# Redesigning a minibinder against a phage-related protein

The target is a phage-related protein, or possibly one domain of it: MKESLIQKKILDFLKKRGCYAVKVIAANESGTPDILACCNGKFVGIEVKAGRNKPTKLQMHKLEKIKEAAGISMVAYSVEDVEKMLEDDNG

The starting binder is an 89-residue minibinder: SSPAEEFQEDIEYLVDLFLNGMMAREVAYTRFAELLEEVKKEIKKAKDPEERRRLEAAAEAIAKIIAALKKGKSPEEVEAIFEEYARAQ

Co-folded model of the target and the binder:
């Protein structure tokens, strides 16, 4: 499955849960996660990958910065990955 | 790099995601289960005895990690399994 289709499914899922969610088209910083959302007052950053693709070191660094700022950050290969991560209250 | 080395990197990647809170426990379990099946396929194809030994070590490490995840072990405990395996390579 292509990353773009996975991204679309994740966006639809987040919006149905009541999150404010956007796909990042342009940012002034490289490695910005594909999807940013606000869910129950929490900042959420999601890097989307397909198959065996892995984030670059820069993409991982950006996810770490979100977590350091008390946000929720993740790498997701499917909608289920996002759903399971948001169910975790340590998130 | 060899198949065994590539699997070691894949195991490290998944352990790091789980350790850093970027992947849920149930998702990590599924990813490691998939990785274990791939390692088993490579074991069947391996012709070099040393390469086979390293692939078998990877499979053993993944199996231990899966068991640890099912038992609710901490991310640090999962990391320790990887570190022990990696030191032996």

The site runs from the target's loop residues Arg52, Lys54 and Pro55, across Met60, Leu63, Val75 and Tyr77, to a helix bearing Asp81, Lys84 and Met85. The binder covers it with its first two helices and the loop between them, where its Met22 makes a backbone hydrogen bond with the target's Val75. All structures and outcomes here come from computation, with nothing measured in the lab.

## Round 1: R31P

R31P is predicted to be highly deleterious. The binder's Arg31, in helix 2, lies against the target's Tyr77 and forms a salt bridge with Asp81. With proline there, the calculation finds no reliable binding mode. Proline removes the charge and lacks the backbone NH that a helix needs, so either could be responsible.

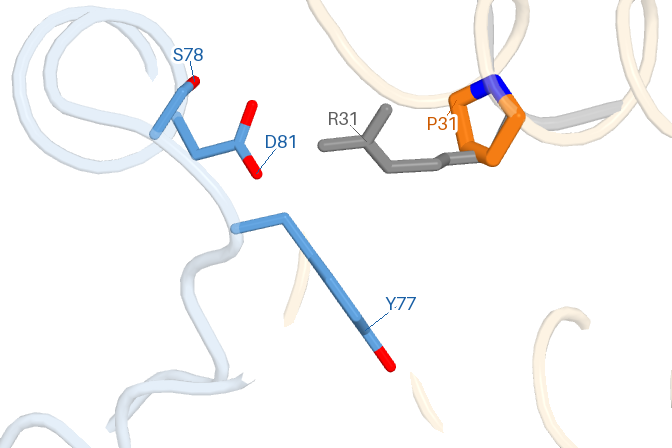
R31P laid onto the earlier pose near Tyr77, Ser78 and Asp81, with the old side chain gray, the new one orange and target residues blue. Only one of the repeated predictions is pictured each time, with dashes for its possible hydrogen bonds; the discussion ignores those that don't recur across predictions.

## Round 2: Y13E

With Y13E, the binder is predicted to bind much more weakly. Its Tyr13, in helix 1, rests on the target's Lys54 and Pro55 and hydrogen bonds to Tyr77. The glutamate variant cannot be placed with confidence. Despite the nearby lysine, a negative charge may be costly to shield from water here.

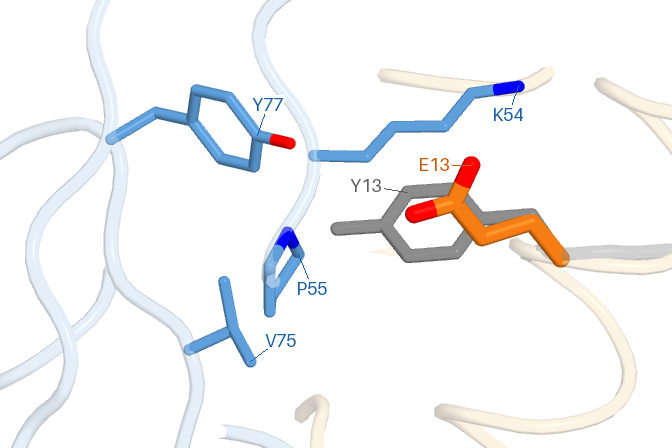
Y13E superimposed on the earlier pose, with the target's Lys54, Pro55, Val75 and Tyr77.

## Round 3: V27F

V27F is strongly disfavored by the calculation. The binder's Val27, in helix 2, sits against the target's Asp81 and Lys84, and the phenylalanine variant has no dependable pose. A large ring probably does not fit where the two helices meet.

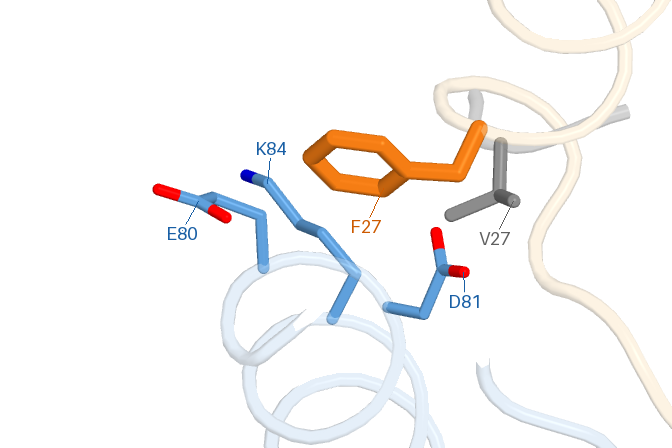
V27F beside the target's Glu80, Asp81 and Lys84.

## Round 4: D10E+G21Y

D10E+G21Y is expected to hurt. In the binder's helix 1, Glu10 keeps aspartate's salt bridge to the target's Lys54 and adds one to Arg52. In the binder's loop, Gly21 only grazes the target, whereas Tyr21 leans on its Lys67. These gains do not explain the result. The loop may need glycine's backbone freedom, but the two mutations cannot be separated.

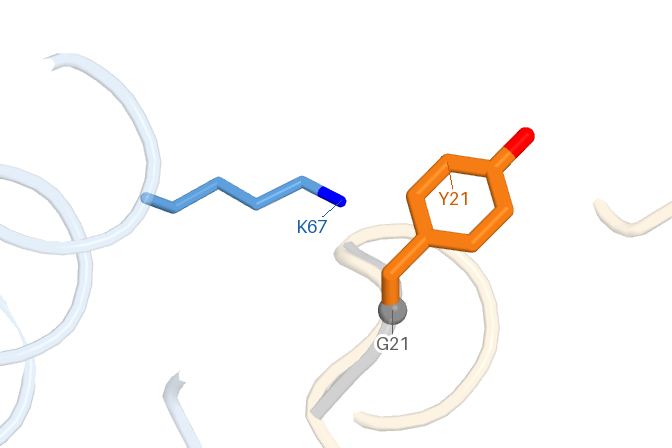
G21Y next to the target's Lys67.

## Round 5: M23Y+E38A

M23Y+E38A is predicted to be very harmful. Beforehand, the binder's loop residue Met23 brushes the target's Val75, Tyr77 and Met85, and Glu38 in helix 2 pairs with the target's Arg52. Afterward, no convincing complex emerges. Crowding by tyrosine, loss of the salt bridge, or both could be the cause.

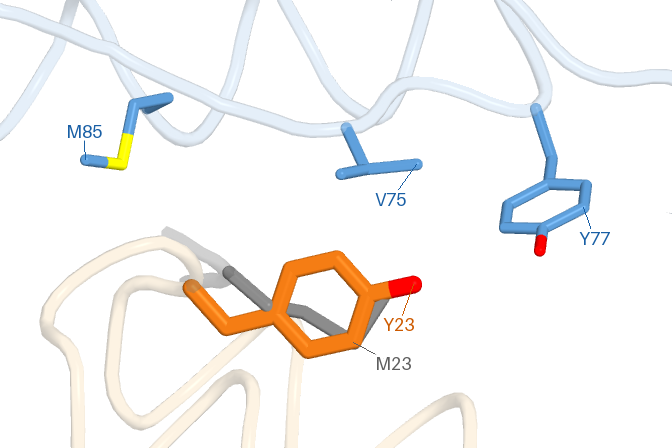
M23Y among the target's Val75, Tyr77 and Met85.

## Round 6: M23F

M23F is predicted to weaken binding. Phe23 presses on the target's Val75 and Tyr77, which methionine only skims. The binder's Met22 gains contact with the target's Lys67, but its Ala24 loses Met85. A rigid ring may displace the loop, which would also fit the tyrosine result.

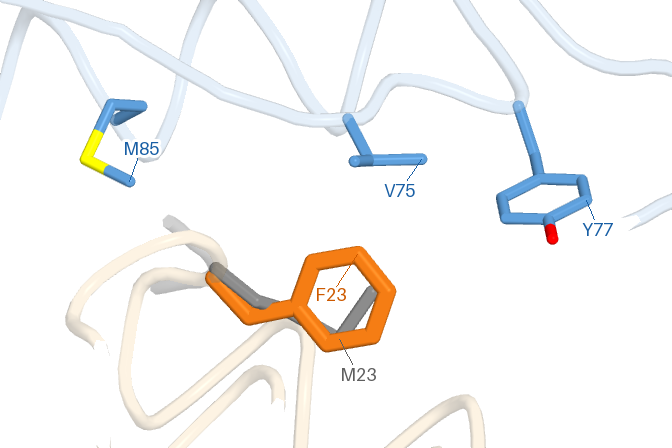
M23F with the target's Val75, Tyr77 and Met85.

## Round 7: Y13N

Y13N is expected to help, and becomes the best design so far. Asn13 gives up tyrosine's contact with the target's Pro55 but still touches Lys54 and hydrogen bonds to Tyr77. Elsewhere, the binder's Phe7 meets the target's Arg52, its Glu9 pairs with Lys54 and its Asn20 reaches Met60, while its Glu38 lets go of Arg52.

Unlike glutamate, asparagine offers a hydrogen bond without a charge, and its smaller size than tyrosine may let helix 1 settle better.

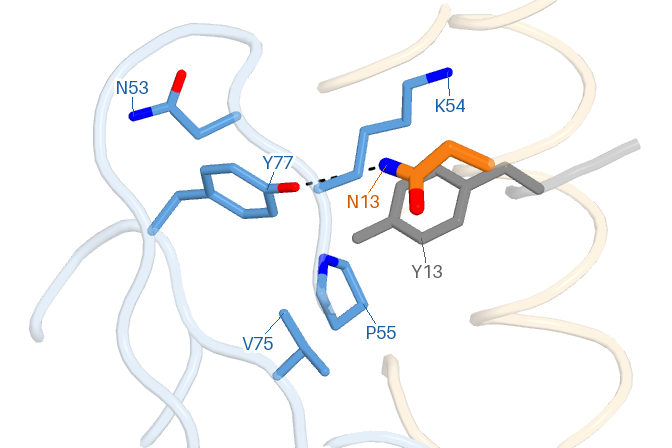
Y13N with the target's Asn53, Lys54, Pro55, Val75 and Tyr77.

## Round 8: E9V+R31E

The calculation heavily disfavors E9V+R31E and gives it no trustworthy pose. Valine removes the binder's Glu9 salt bridge to the target's Lys54. Glutamate replaces Arg31, which at this stage hydrogen bonds to the target's Ser78 and pairs with Asp81. Putting an acid opposite Asp81 plausibly causes repulsion, though neither mutation is tested alone.

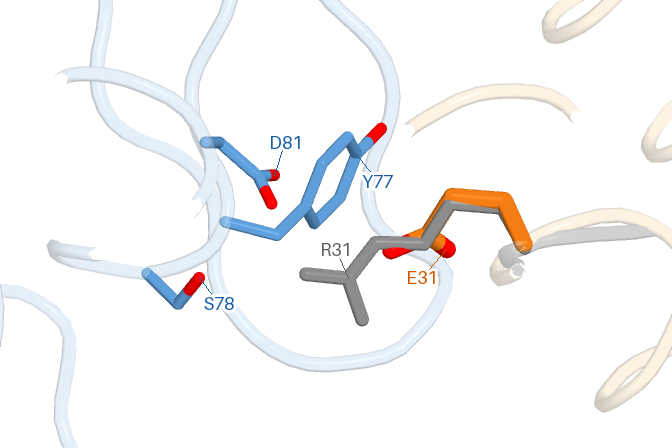
R31E overlaid on the earlier pose, near the target's Tyr77, Ser78 and Asp81.

## Round 9: V27A

V27A is predicted to bind more tightly and is carried forward with Y13N. Ala27 still touches the target's Asp81 but loses valine's contact with Lys84. The binder's Arg31 trades its hydrogen bond with the target's Ser78 for packing against Tyr77, and its Asp10 comes to rest on Arg52. A backbone hydrogen bond with the target's Lys67 passes from the binder's Gly21 to Asn20, which leaves Met60.

Together with the phenylalanine result, this suggests that space is tight here. Alanine also suits a helix better than branched valine does.

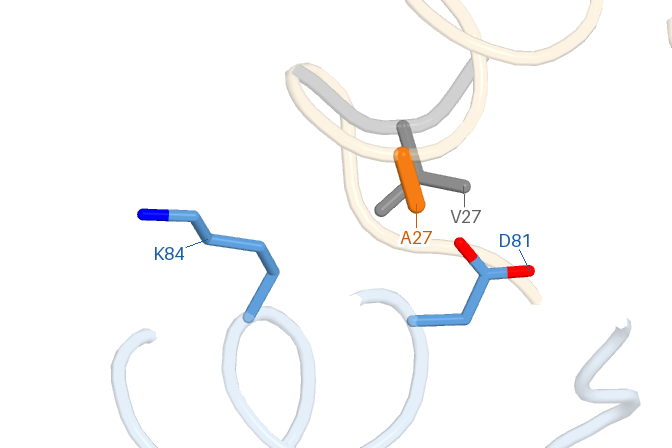
V27A facing the target's Asp81 and Lys84.

## Round 10: R25Y+T30Y

R25Y+T30Y is expected to hurt a great deal. Both positions lie in the binder's helix 2. Residue 25 hardly reaches the target's Asp88 as either arginine or tyrosine, and residue 30 makes no lasting contact either way. Elsewhere, the binder's Leu17 gains the target's Pro55 and contacts around Lys67 reshuffle. None of this accounts for so large a drop.

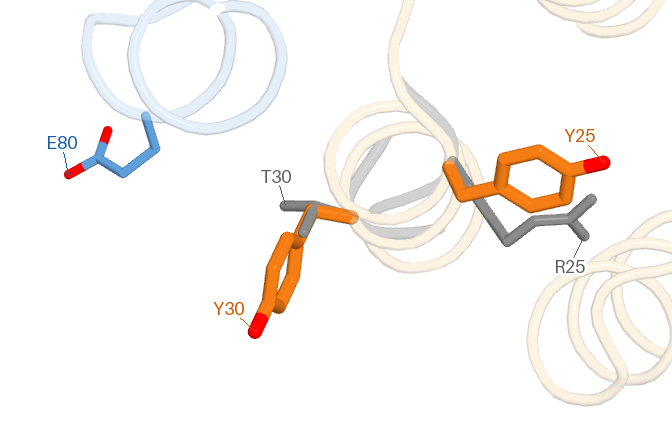
R25Y+T30Y, with the target's Glu80 drawn.

## Round 11: A27G

A27G is predicted to be neutral, so alanine stays. Gly27 keeps only a faint contact with the target's Asp81, while the binder's Gly21 regains a backbone hydrogen bond to Lys67. Being small appears to matter more at position 27 than the contact alanine makes.

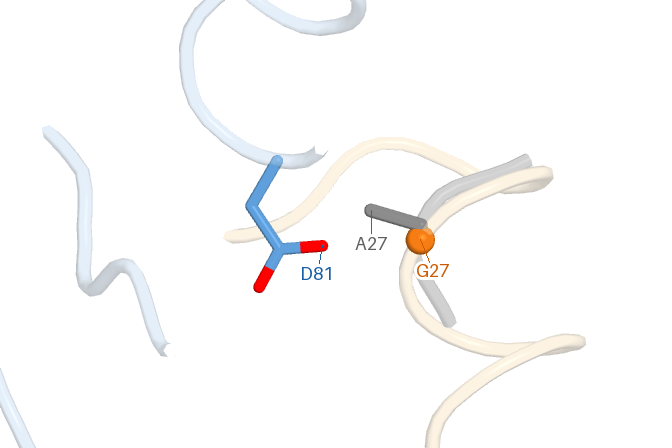
A27G opposite the target's Asp81.

## Round 12: E38Y

E38Y is predicted to be harmless but no improvement, and is not kept. In the best design so far, Glu38 has no persistent partner on the target. Tyr38 lies against the target's Arg52, a common pairing for an aromatic ring, but the contact seems to add little.

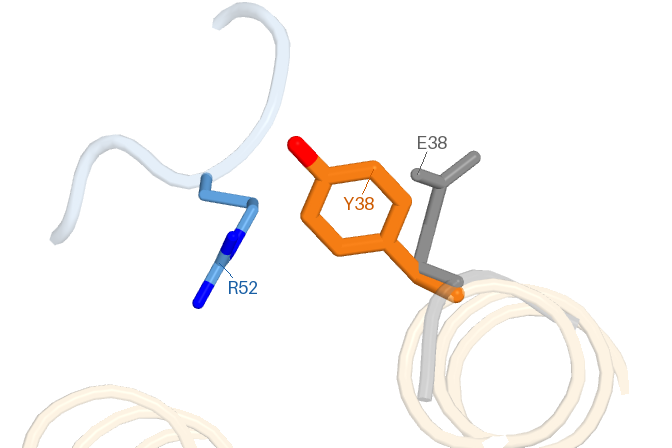
E38Y alongside the target's Arg52.

## Round 13: D10F+E26D

D10F+E26D is predicted to be beneficial, and both mutations join the best design so far. Phe10 gives up aspartate's salt bridges to the target's Arg52 and Lys54, and instead nestles against Arg52 and Tyr77. In helix 2, the shorter Asp26 loses glutamate's salt bridge to the target's Lys84 but still touches it, and remains near the like-charged Glu87.

The binder's Ala27 now also contacts the target's Lys84, its Thr30 hydrogen bonds to that lysine, and its Arg31 lies against Asp81. Closer packing may outweigh the lost charge pairs, though this round cannot divide the credit.

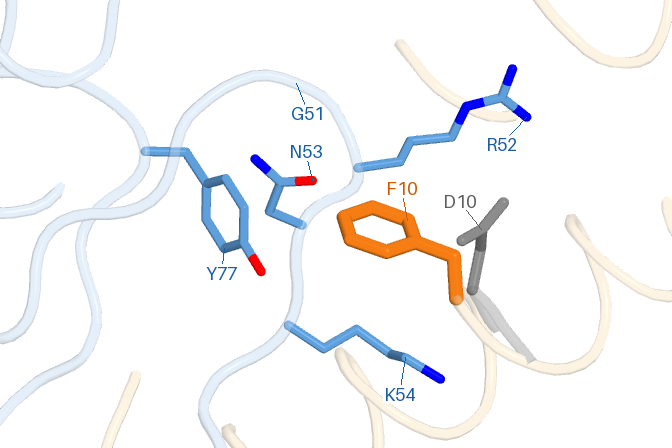
D10F with the target's Gly51, Arg52, Asn53, Lys54 and Tyr77.

## Round 14: F10D+M22Y

F10D+M22Y is predicted to bind more weakly. Asp10 restores the salt bridges to the target's Arg52 and Lys54 but loses Tyr77. The binder's Met22 lies on the target's Leu63, Glu64, Ser73 and Met74. Tyr22 swaps the Glu64 packing for a hydrogen bond to its backbone, adds Met60 and Lys67, and keeps the backbone link to Val75.

Meanwhile the binder's Glu9 and Glu38 lose their salt bridges, and its Ala27 leaves the target's Lys84. Either mutation could be responsible.

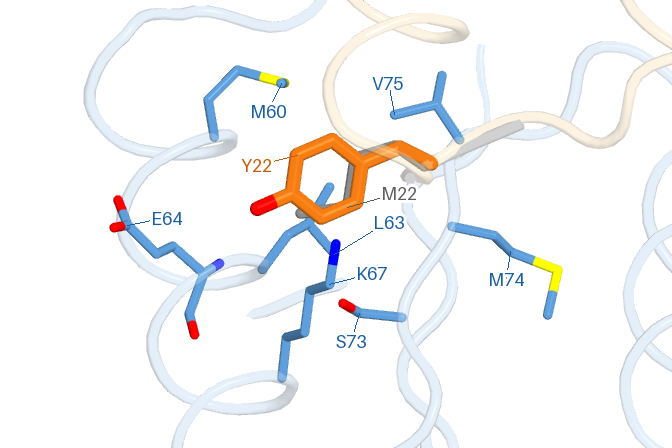
M22Y amid the target's Met60, Leu63, Glu64, Lys67, Ser73, Met74 and Val75.

## Round 15: M22Y+E38Y

M22Y+E38Y is disfavored by the calculation. Tyr22 again reaches the target's Met60 and Lys67 and keeps the Val75 backbone bond, but drops Glu64. The binder's Glu38, by now paired with the target's Arg52 again, becomes a tyrosine that scarcely meets it. The binder's Phe10 gains the target's Lys54, while its Ala27 and Thr30 both lose Lys84.

The bulkier Tyr22 may shift the binder. However, E38Y was neutral when it had no salt bridge to break, so it may share the blame here.

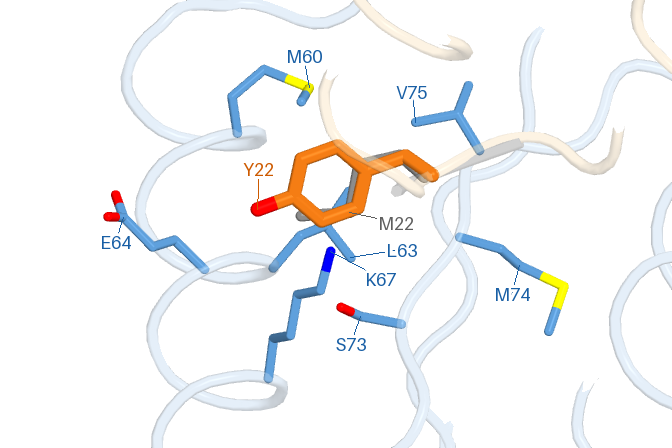
M22Y in this variant, with the target's Met60, Leu63, Glu64, Lys67, Ser73, Met74 and Val75.

## Round 16: F10D

F10D alone is predicted to be deleterious. Asp10 touches the target's Arg52 and forms salt bridges with it and Lys54, but cannot replace the ring's contact with Tyr77. The binder also loses hydrogen bonds from Asn20 to the target's Lys67 and from Thr30 to Lys84, along with Arg31's packing on Asp81.

Because Asp26 stays in place, this isolates a benefit from Phe10. Covering the target's Arg52 and Tyr77 seems worth more than salt bridges that must compete with water.

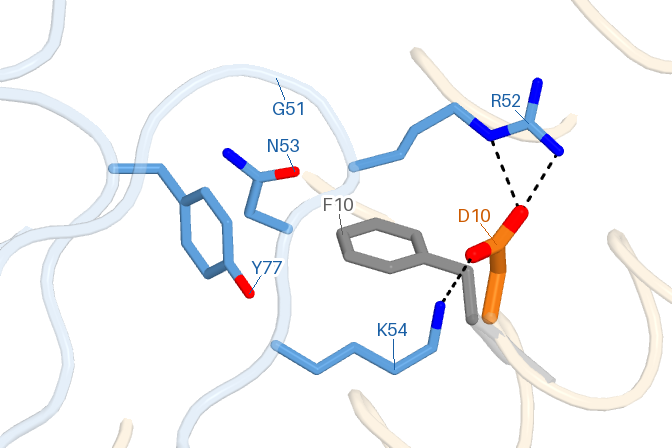
F10D near the target's Gly51, Arg52, Asn53, Lys54 and Tyr77.

## What the target wants from a binder

The best design overall, from round 13, is D10F+Y13N+E26D+V27A: SSPAEEFQEFIENLVDLFLNGMMARDAAYTRFAELLEEVKKEIKKAKDPEERRRLEAAAEAIAKIIAALKKGKSPEEVEAIFEEYARAQ

It is predicted to bind much more tightly than the starting design, with a confidently modelled interface.

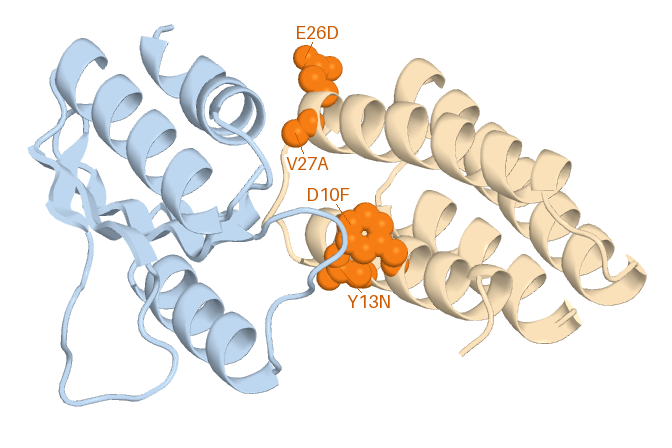
The final complex, with the target pale blue, the binder pale orange and the side chains that differ from the start as orange spheres.

The predictions favor surrounding the target's Tyr77 with a phenylalanine at binder position 10 that also covers Arg52, a small neutral hydrogen bonder at 13, and an arginine at 31 that pairs with Asp81. Facing the target's Asp81 and Lys84, position 27 does best with a very small residue such as alanine.

In the middle, the favored design keeps Leu17 on the target's Met60 and Val75, and flexible methionines at 22 and 23, with the backbone of 22 bonded to Val75. At the edges, its Glu9 and Glu38 pair with the target's Lys54 and Arg52, and its Ala24, Asp26 and Thr30 meet Lys84, though their separate contributions remain unknown.

The predictions argue against an acid at 10 or 13, proline at 31, and phenylalanine at 23 or 27. Glutamate at 31 and tyrosine at 21, 22, 23, 25 or 30 are suspect too, but appear only in paired mutations. Overall, the calculation seems to favor side chains that fit the available space over extra bulk or additional salt bridges.